User: The target is a DUF6922 domain-containing protein: MNAKKKNGKSNKKKIAPIKFRRSLFWDVDPKTIDPKKHAAYLVERVVELGNDREARWLYHHYPRPLLRSVIKHSRVLHPSSRVLWNELLKK

The starting nanobody, numbered sequentially, is: EVQLVESGGGLVQPGGSLTLSCAASGFTVSSRSMAWYRQAPGKKRELVAFITDEGEPDYMDSVKGRFTISRDNAKNSVYLQMNSLRAEDTAVYYCAANIEEFTGISWGQGTLVTVSS

A model of the two together, with the target as the first chain:
Amino acid sequence: MNAKKKNGKSNKKKIAPIKFRRSLFWDVDPKTIDPKKHAAYLVERVVELGNDREARWLYHHYPRPLLRSVIKHSRVLHPSSRVLWNELLKK
Amino acid sequence: EVQLVESGGGLVQPGGSLTLSCAASGFTVSSRSMAWYRQAPGKKRELVAFITDEGEPDYMDSVKGRFTISRDNAKNSVYLQMNSLRAEDTAVYYCAANIEEFTGISWGQGTLVTVSS
């Protein structure tokens, strides 16, 4: 019962090429995540719970000052995640 | 103050069963996304199961068919029924809650599950 599938292109021009795991975002509809609007949320989630591919995406997608600021001021990160990423961002 | 208190962990033989409980206070579980995570020694904390605010559950592949997440709104609690336990299920299990969209996860302090002969 498959209709011919059109390539329905999203009009979102900034969608990242990486596909995040559904398990990473169990608490929201993933389609509602805007990487600009929800940058602090994305940074916190990937830092705390992301796999290596998701972490690599994060490291290259946001400016380092933004990453450092979110990690410094986050009230939700586990200390071990904060220590790890503080070391990563020194370089 | 939001609190999540896990209980029900312990020592169990392979093939055995345990029920974990998460009692919530400071918010109502009835319309929240809730989850169970686990962390084995030397490993990163990983999602085990979640239940959406509409009551739809989902599971990591390795526990599917063996674990069941459920919610009891009258007791303001979330449960993880764990059956057919294996040694690789040994971990500290954490209850997690979505209090507000796009904020952060609230965590419990964890309950230890050891699966050993």

Model: Every structure, gain, loss and tie described here is a computational estimate, not a measurement.

User: The first design changes nanobody Met34 to Val, Ala35 to Leu, Asn98 to Met and Phe102 to Thr. Met34 grazes target Trp26, Ala35 packs against it, and Asn98 hydrogen-bonds to target Asp27. Phe102 sits among target Val28, Thr32, Ile33, His38 and Tyr41. Say whether this raises binding.

Model: It doesn't; predicted binding falls sharply, so the start remains the reference. No reliable pose emerges. Crowding Trp26 or losing the ring at 102 could be responsible.

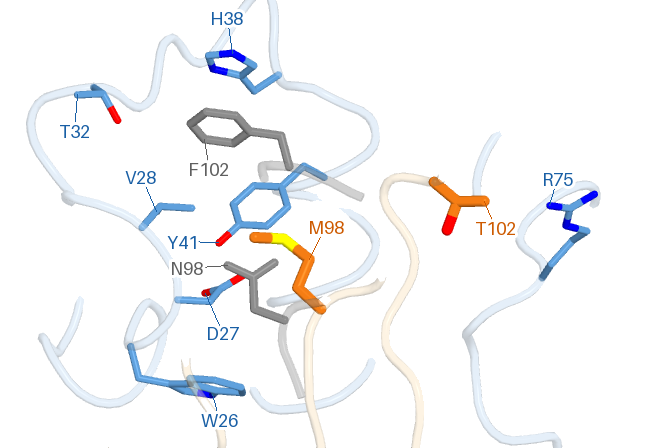
Asn98 to Met and Phe102 to Thr, overlaid on the earlier pose near target Asp27 and Tyr41, with old side chains gray, new ones orange and target residues blue. Here and below, any dashes link polar atoms that lie close in one sampled model; the text counts only contacts that most of the models share.

User: Next come Ser33 to Gly and Ile105 to Tyr. Ser33 touches target Trp26 and Asp27, and Ile105 target Trp26 and Arg45. Is this a weaker or stronger partner?

Model: Weaker, the prediction suggests, with no dependable pose. Either substitution may disturb the fit around Trp26.

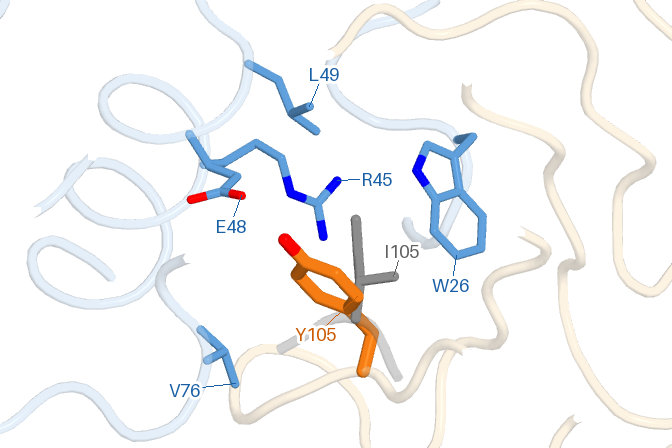
Ile105 to Tyr beside target Trp26 and Arg45.

User: Consider Thr52 to Tyr, Glu101 to Tyr, Phe102 to Tyr and Ile105 to Leu. Thr52 has no stable contact, Glu101 touches target Val28, and the others sit as described. Would these be worth keeping?

Model: Yes, predicted binding improves, making this the reference. In a shifted pose, Tyr52 in CDR2 meets target Asp27, Val28 and Asp29. In CDR3, Tyr101 touches target Lys4, Tyr102 adds a hydrogen bond to target Thr32, and Leu105 keeps isoleucine's partners. Their contributions cannot be separated here.

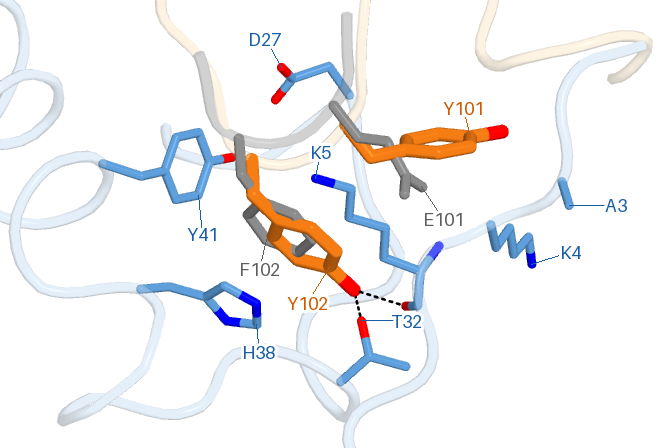
Phe102 to Tyr and Glu101 to Tyr near target Lys4, Thr32 and Tyr41.

User: Take Tyr52 to Thr, Asp58 to Asn, Tyr102 to Phe and Thr103 to Ala. The tyrosines hold those new contacts, Asp58 has no steady partner, and Thr103 grazes target Asp27, Tyr41 and Arg45. Helps, hurts or neutral?

Model: Neutral in the model, so the reference stays. Thr52 merely brushes target Arg22, Ala103 grazes Tyr41, and Phe102 keeps the packing. Neither tyrosine seems essential here.

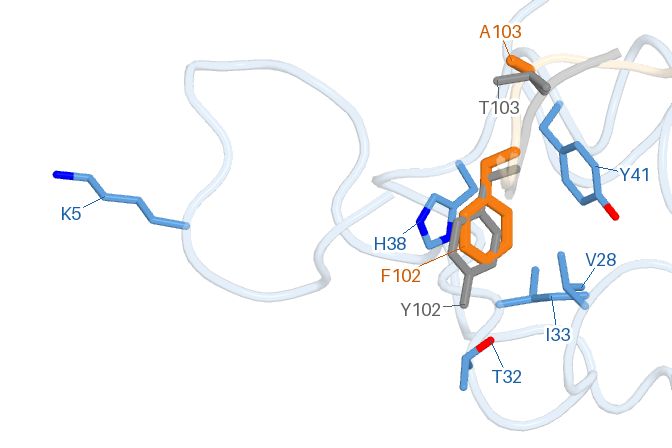
Tyr102 to Phe and Thr103 to Ala near target Thr32 and Tyr41.

User: Now Tyr52 to Thr and Tyr102 to Phe join Arg32 to Lys and Tyr101 to Lys. Arg32 lacks stable contacts, while Tyr101 touches target Lys4. Does recognition improve?

Model: No; predicted recognition is about unchanged. Lys101 rests against target Val28. All three new tyrosines can go together, hinting that the retained Leu105 contributes to the earlier gain.

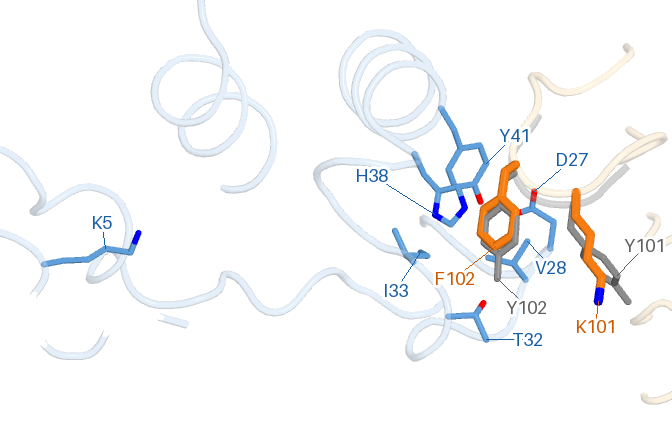
Tyr102 to Phe and Tyr101 to Lys near target Val28 and Tyr41.

User: Pair Arg32 to Lys with Thr103 to Gly, where threonine only skims the target. Say whether that raises binding.

Model: It does in the prediction, and this becomes the reference. Lys32 has no steady partner, Gly103 grazes target Tyr41 and Val76, and nanobody Tyr101 gains a hydrogen bond to the target's Asp29 backbone. Glycine may let CDR3 settle better, though it is not tested alone.

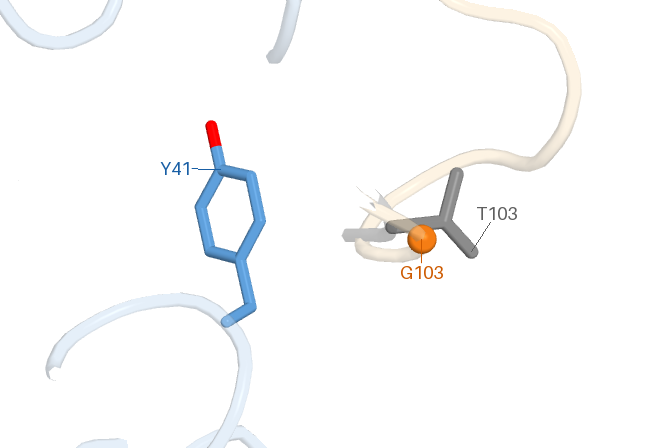
Thr103 to Gly beside target Tyr41.

User: What about Tyr52 to Ser and Gly103 to Phe? Tyr52 lies against target Asp27 and Val28, with Gly103 near target Tyr41. Weaker or stronger?

Model: Weaker, by the prediction. Ser52 loses that packing, and Phe103 still only brushes Tyr41. Since earlier designs tolerate a small threonine at 52, bulk or lost flexibility at 103 is a plausible cause.

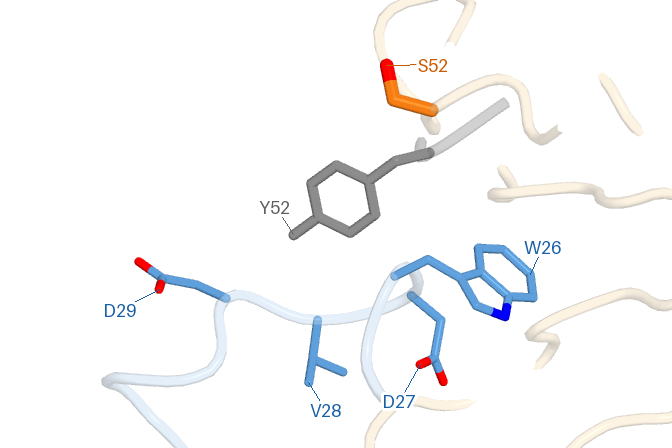
Tyr52 to Ser near target Asp27 and Val28.

User: Try Glu54 to Lys and Tyr102 to Phe. Glu54 has no stable contact, and Tyr102 hydrogen-bonds to target Thr32. Are they worth adopting?

Model: Not especially; computed binding barely changes. Lys54 finds no partner, and Phe102 loses the hydrogen bonds but fills the same site. The ring probably matters more than its hydroxyl.

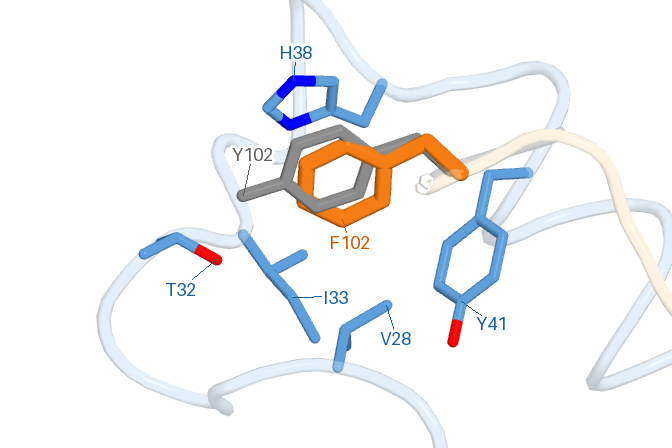
Tyr102 to Phe among target Thr32, His38 and Tyr41.

User: Rate Ser33 to Asp, Phe50 to Tyr, Tyr101 to Phe and Gly104 to Lys. Ser33 and Phe50 touch target Trp26, Tyr101 meets target Val28 and Asp29, and Gly104 skims target Tyr41 and Arg45.

Model: The set hurts predicted binding. Asp33 and Tyr50 still touch Trp26, and Lys104 forms a salt bridge with target Glu44. However, the pose shifts and Phe101 cannot hydrogen-bond through its side chain, which may outweigh the new charge pair.

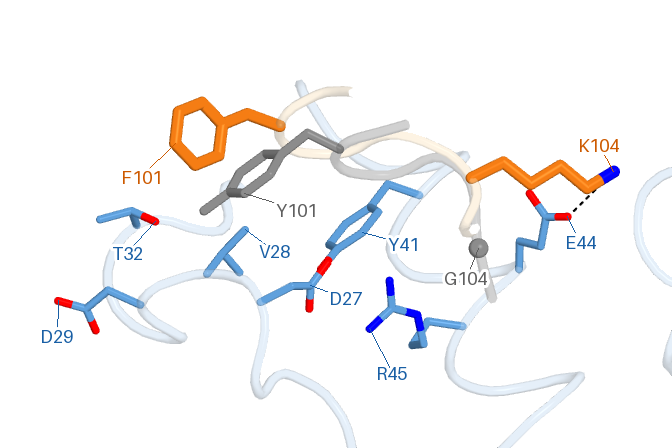
Tyr101 to Phe and Gly104 to Lys near target Asp29 and Glu44.

User: Next are Met34 to Ile, Asp53 to Asn, Gly55 to Asn and Pro57 to Ile. Met34 grazes target Trp26, and the three CDR2 residues lack stable contacts. Does recognition improve?

Model: Yes, modelled recognition improves, and this is the new reference. The substituted residues gain no contacts, but nanobody Glu56 now forms a salt bridge with target Arg22, while nanobody Met60 leaves target Ser23. The benefit may come indirectly from reshaping CDR2.

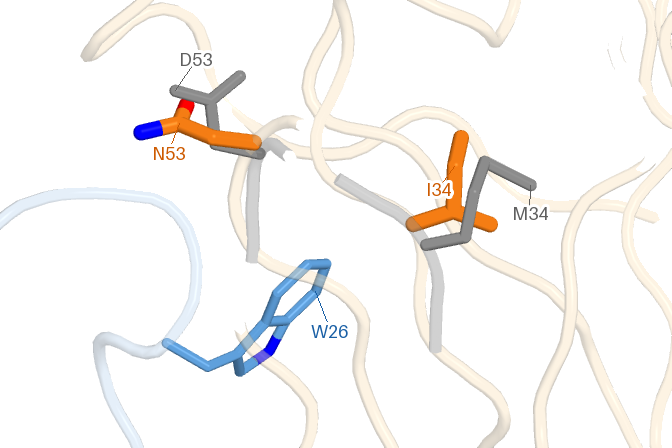
Met34 to Ile and Asp53 to Asn, with target Trp26.

User: Take Ala35 to Leu and Tyr52 to Met. Ala35 touches target Trp26, and Tyr52 target Asp27 and Val28. Say whether binding rises.

Model: It doesn't; predicted binding drops steeply, with no trustworthy pose. Both designs containing Leu35 fare badly, suggesting that Trp26 needs the space alanine leaves.

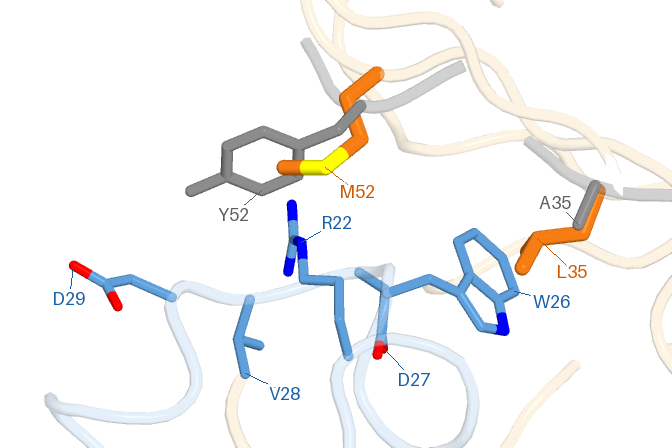
Tyr52 to Met and Ala35 to Leu, overlaid on the earlier pose near target Trp26 and Asp27.

User: Consider Tyr52 to Ile, Glu56 to Asp, Tyr102 to Leu and Leu105 to Trp. Their current target partners include Asp27, Arg22, Tyr41 and Trp26, respectively. Weaker or stronger?

Model: Much weaker, the model suggests, and the pose is too uncertain to read. Losing the ring at 102 or crowding Trp26 from 105 could each contribute.

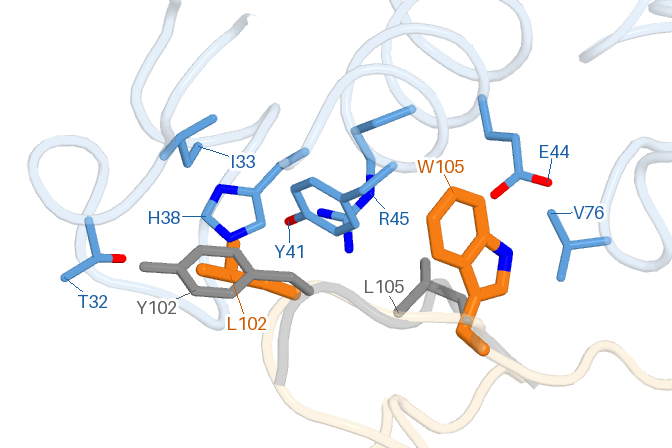
Tyr102 to Leu and Leu105 to Trp near target Tyr41 and Arg45.

User: Would Ile34 to Leu, Ile51 to Val, Tyr52 to Arg and Tyr102 to Trp be worth keeping? The isoleucines make little or no contact, Tyr52 covers target Asp27 and Val28, and Tyr102 bonds to target Thr32.

Model: No, predicted binding declines. Arg52 trades its packing for a hydrogen bond to the target's Trp26 backbone, Trp102 packs without the Thr32 bonds, and nanobody Glu56 loses its salt bridge. These losses may add up.

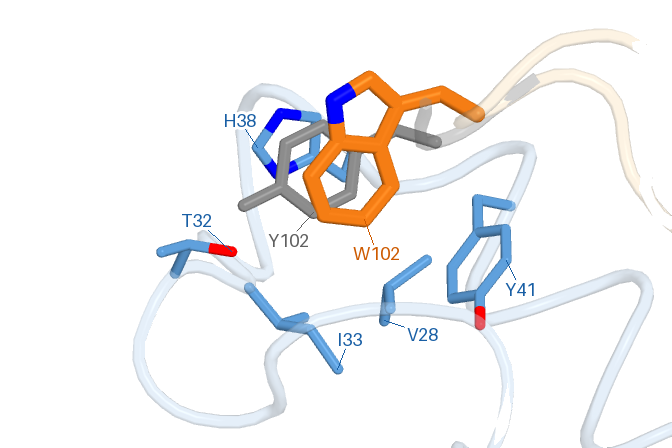
Tyr102 to Trp among target Thr32, His38 and Tyr41.

User: Rate Ile34 to Met, Tyr52 to Thr, Tyr101 to Glu and Tyr102 to Phe. Tyr101 touches target Val28 and bonds to target Asp29, and the others start as before.

Model: It hurts, by the prediction. Phe102 stays packed, but Thr52 and Glu101 only graze the target, and the salt bridge from nanobody Arg45 to target Glu48 disappears. Tyr101 may matter more now that it reaches Asp29.

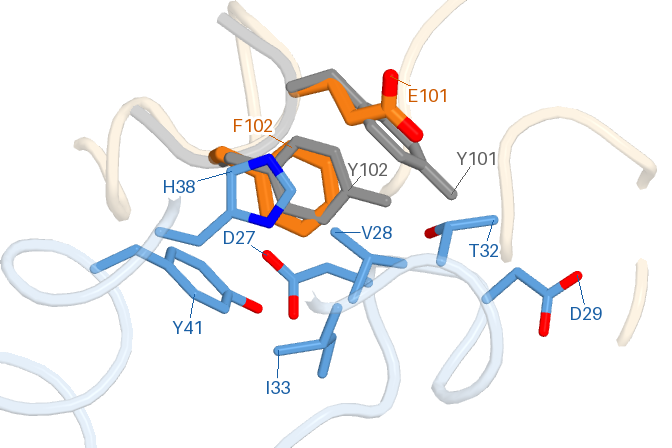
Tyr102 to Phe and Tyr101 to Glu near target Val28, Asp29 and Thr32.

User: Do Ser33 to Thr and Tyr101 to Phe improve recognition? Ser33 in CDR1 touches target Trp26 and Asp27, and Tyr101 bonds to target Asp29.

Model: No, predicted recognition worsens greatly. Thr33 keeps serine's partners, while Phe101 loses the bond and only brushes target Asp27 and Val28. Threonine's extra methyl may fit poorly, but the contacts don't fully explain so large a drop.

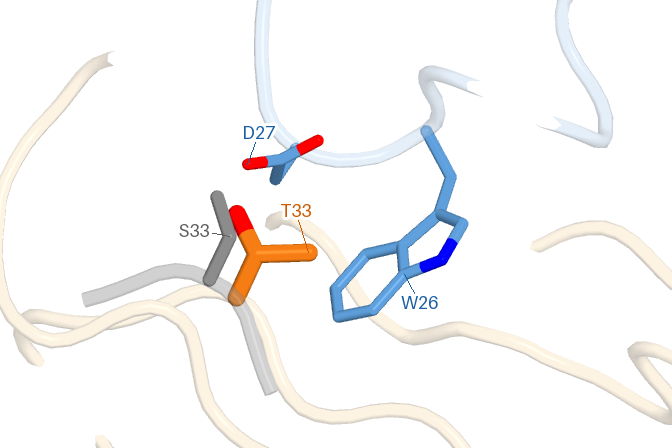
Ser33 to Thr beside target Trp26 and Asp27.

User: Combine Ile34 to Met, Tyr52 to Thr and Tyr102 to Phe with Tyr101 to Leu, starting from the same contacts. Say whether this raises binding.

Model: It doesn't; it lowers predicted binding. Leu101 packs against target Val28, but the bond to target Asp29 and the bridge to target Glu48 are lost. Hydrophobic contact at 101 seems insufficient in this combination.

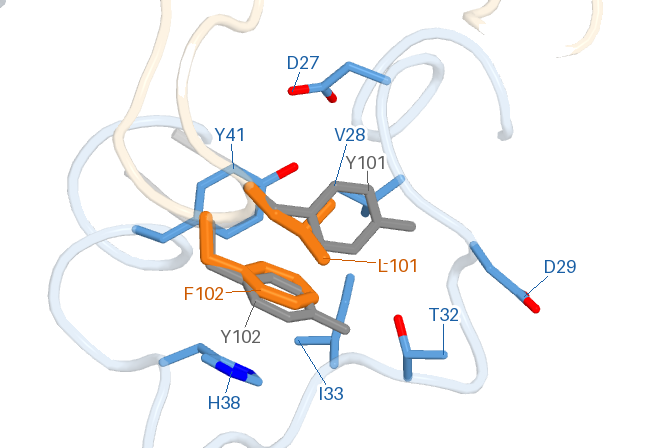
Tyr102 to Phe and Tyr101 to Leu near target Val28, Asp29 and Tyr41.

User: Ser33 to Asn and Phe50 to Leu both replace residues touching target Trp26. Weaker or stronger?

Model: Far weaker, it appears from the model. Both still touch Trp26, and Asn33 bonds to its backbone. However, nanobody Leu47 leaves Trp26 and nanobody Tyr52 leaves target Asp27 and Val28, suggesting a distorted pocket.

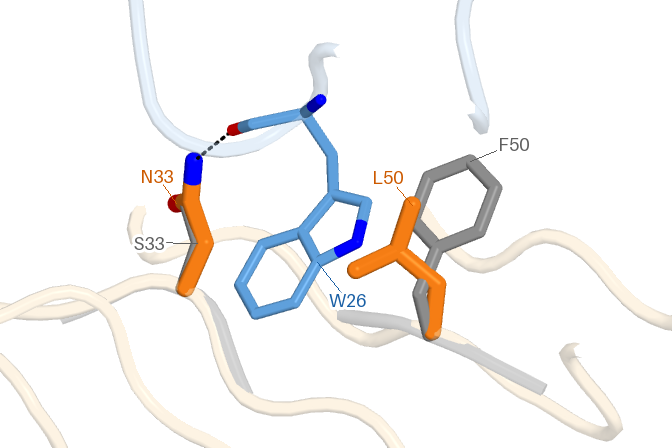
Ser33 to Asn and Phe50 to Leu around target Trp26, with the old binder overlaid on the new pose.

User: Would Ile34 to Phe, Ala35 to Trp, Glu56 to Tyr and Leu105 to Ile be worth adopting? Glu56 pairs with target Arg22, and the others border target Trp26.

Model: No, computed binding declines severely, leaving no credible pose. Tryptophan at 35 plausibly takes the space Trp26 needs, and Tyr56 cannot form a salt bridge.

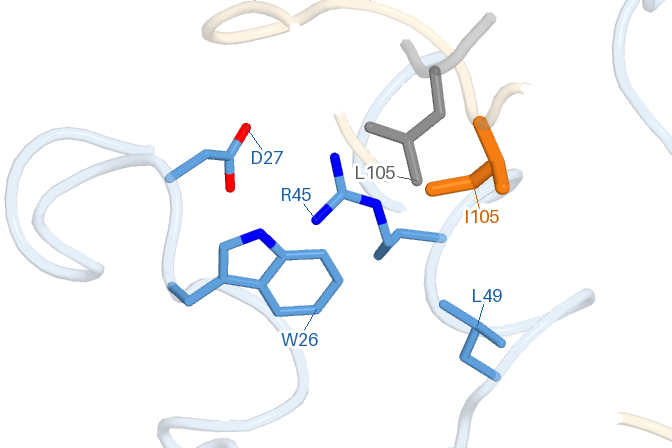
Leu105 to Ile near target Trp26 and Arg45.

User: Which design is best overall?

Model: The last reference, predicted to bind far better than the start, with a moderately confident interface. It carries Lys32, Ile34, Tyr52, Asn53, Asn55, Ile57, Tyr101, Tyr102, Gly103 and Leu105: EVQLVESGGGLVQPGGSLTLSCAASGFTVSSKSIAWYRQAPGKKRELVAFIYNENEIDYMDSVKGRFTISRDNAKNSVYLQMNSLRAEDTAVYYCAANIEYYGGLSWGQGTLVTVSS

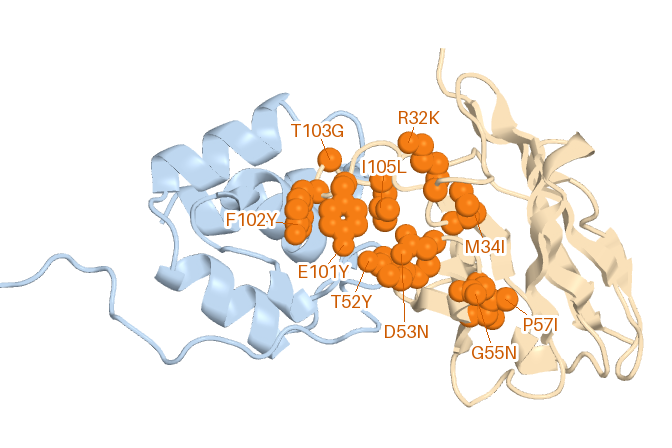
The final complex, with the target pale blue, the binder pale orange and side chains that differ from the start as orange spheres.

User: What does this target want from a binder?

Model: The predictions favor a snug pocket for target Trp26, built from small nanobody Ser33 and Ala35, aromatic Tyr37 and Phe50, and aliphatic Leu47 and Leu105. In CDR3, they favor Tyr or Phe at 102 against target Val28, His38 and Tyr41, a Tyr101 that bonds to target Asp29, and a flexible Gly103. Nanobody Tyr52 adds packing, while nanobody Glu56 and Arg45 pair with target Arg22 and Glu48.

They disfavor bulk at 35, large aromatics at 103 or 105, nonaromatic residues at 102, and replacing Ser33, Phe50 or the hydrogen-bonded Tyr101. Because every design combines substitutions, these preferences for individual positions remain inferences.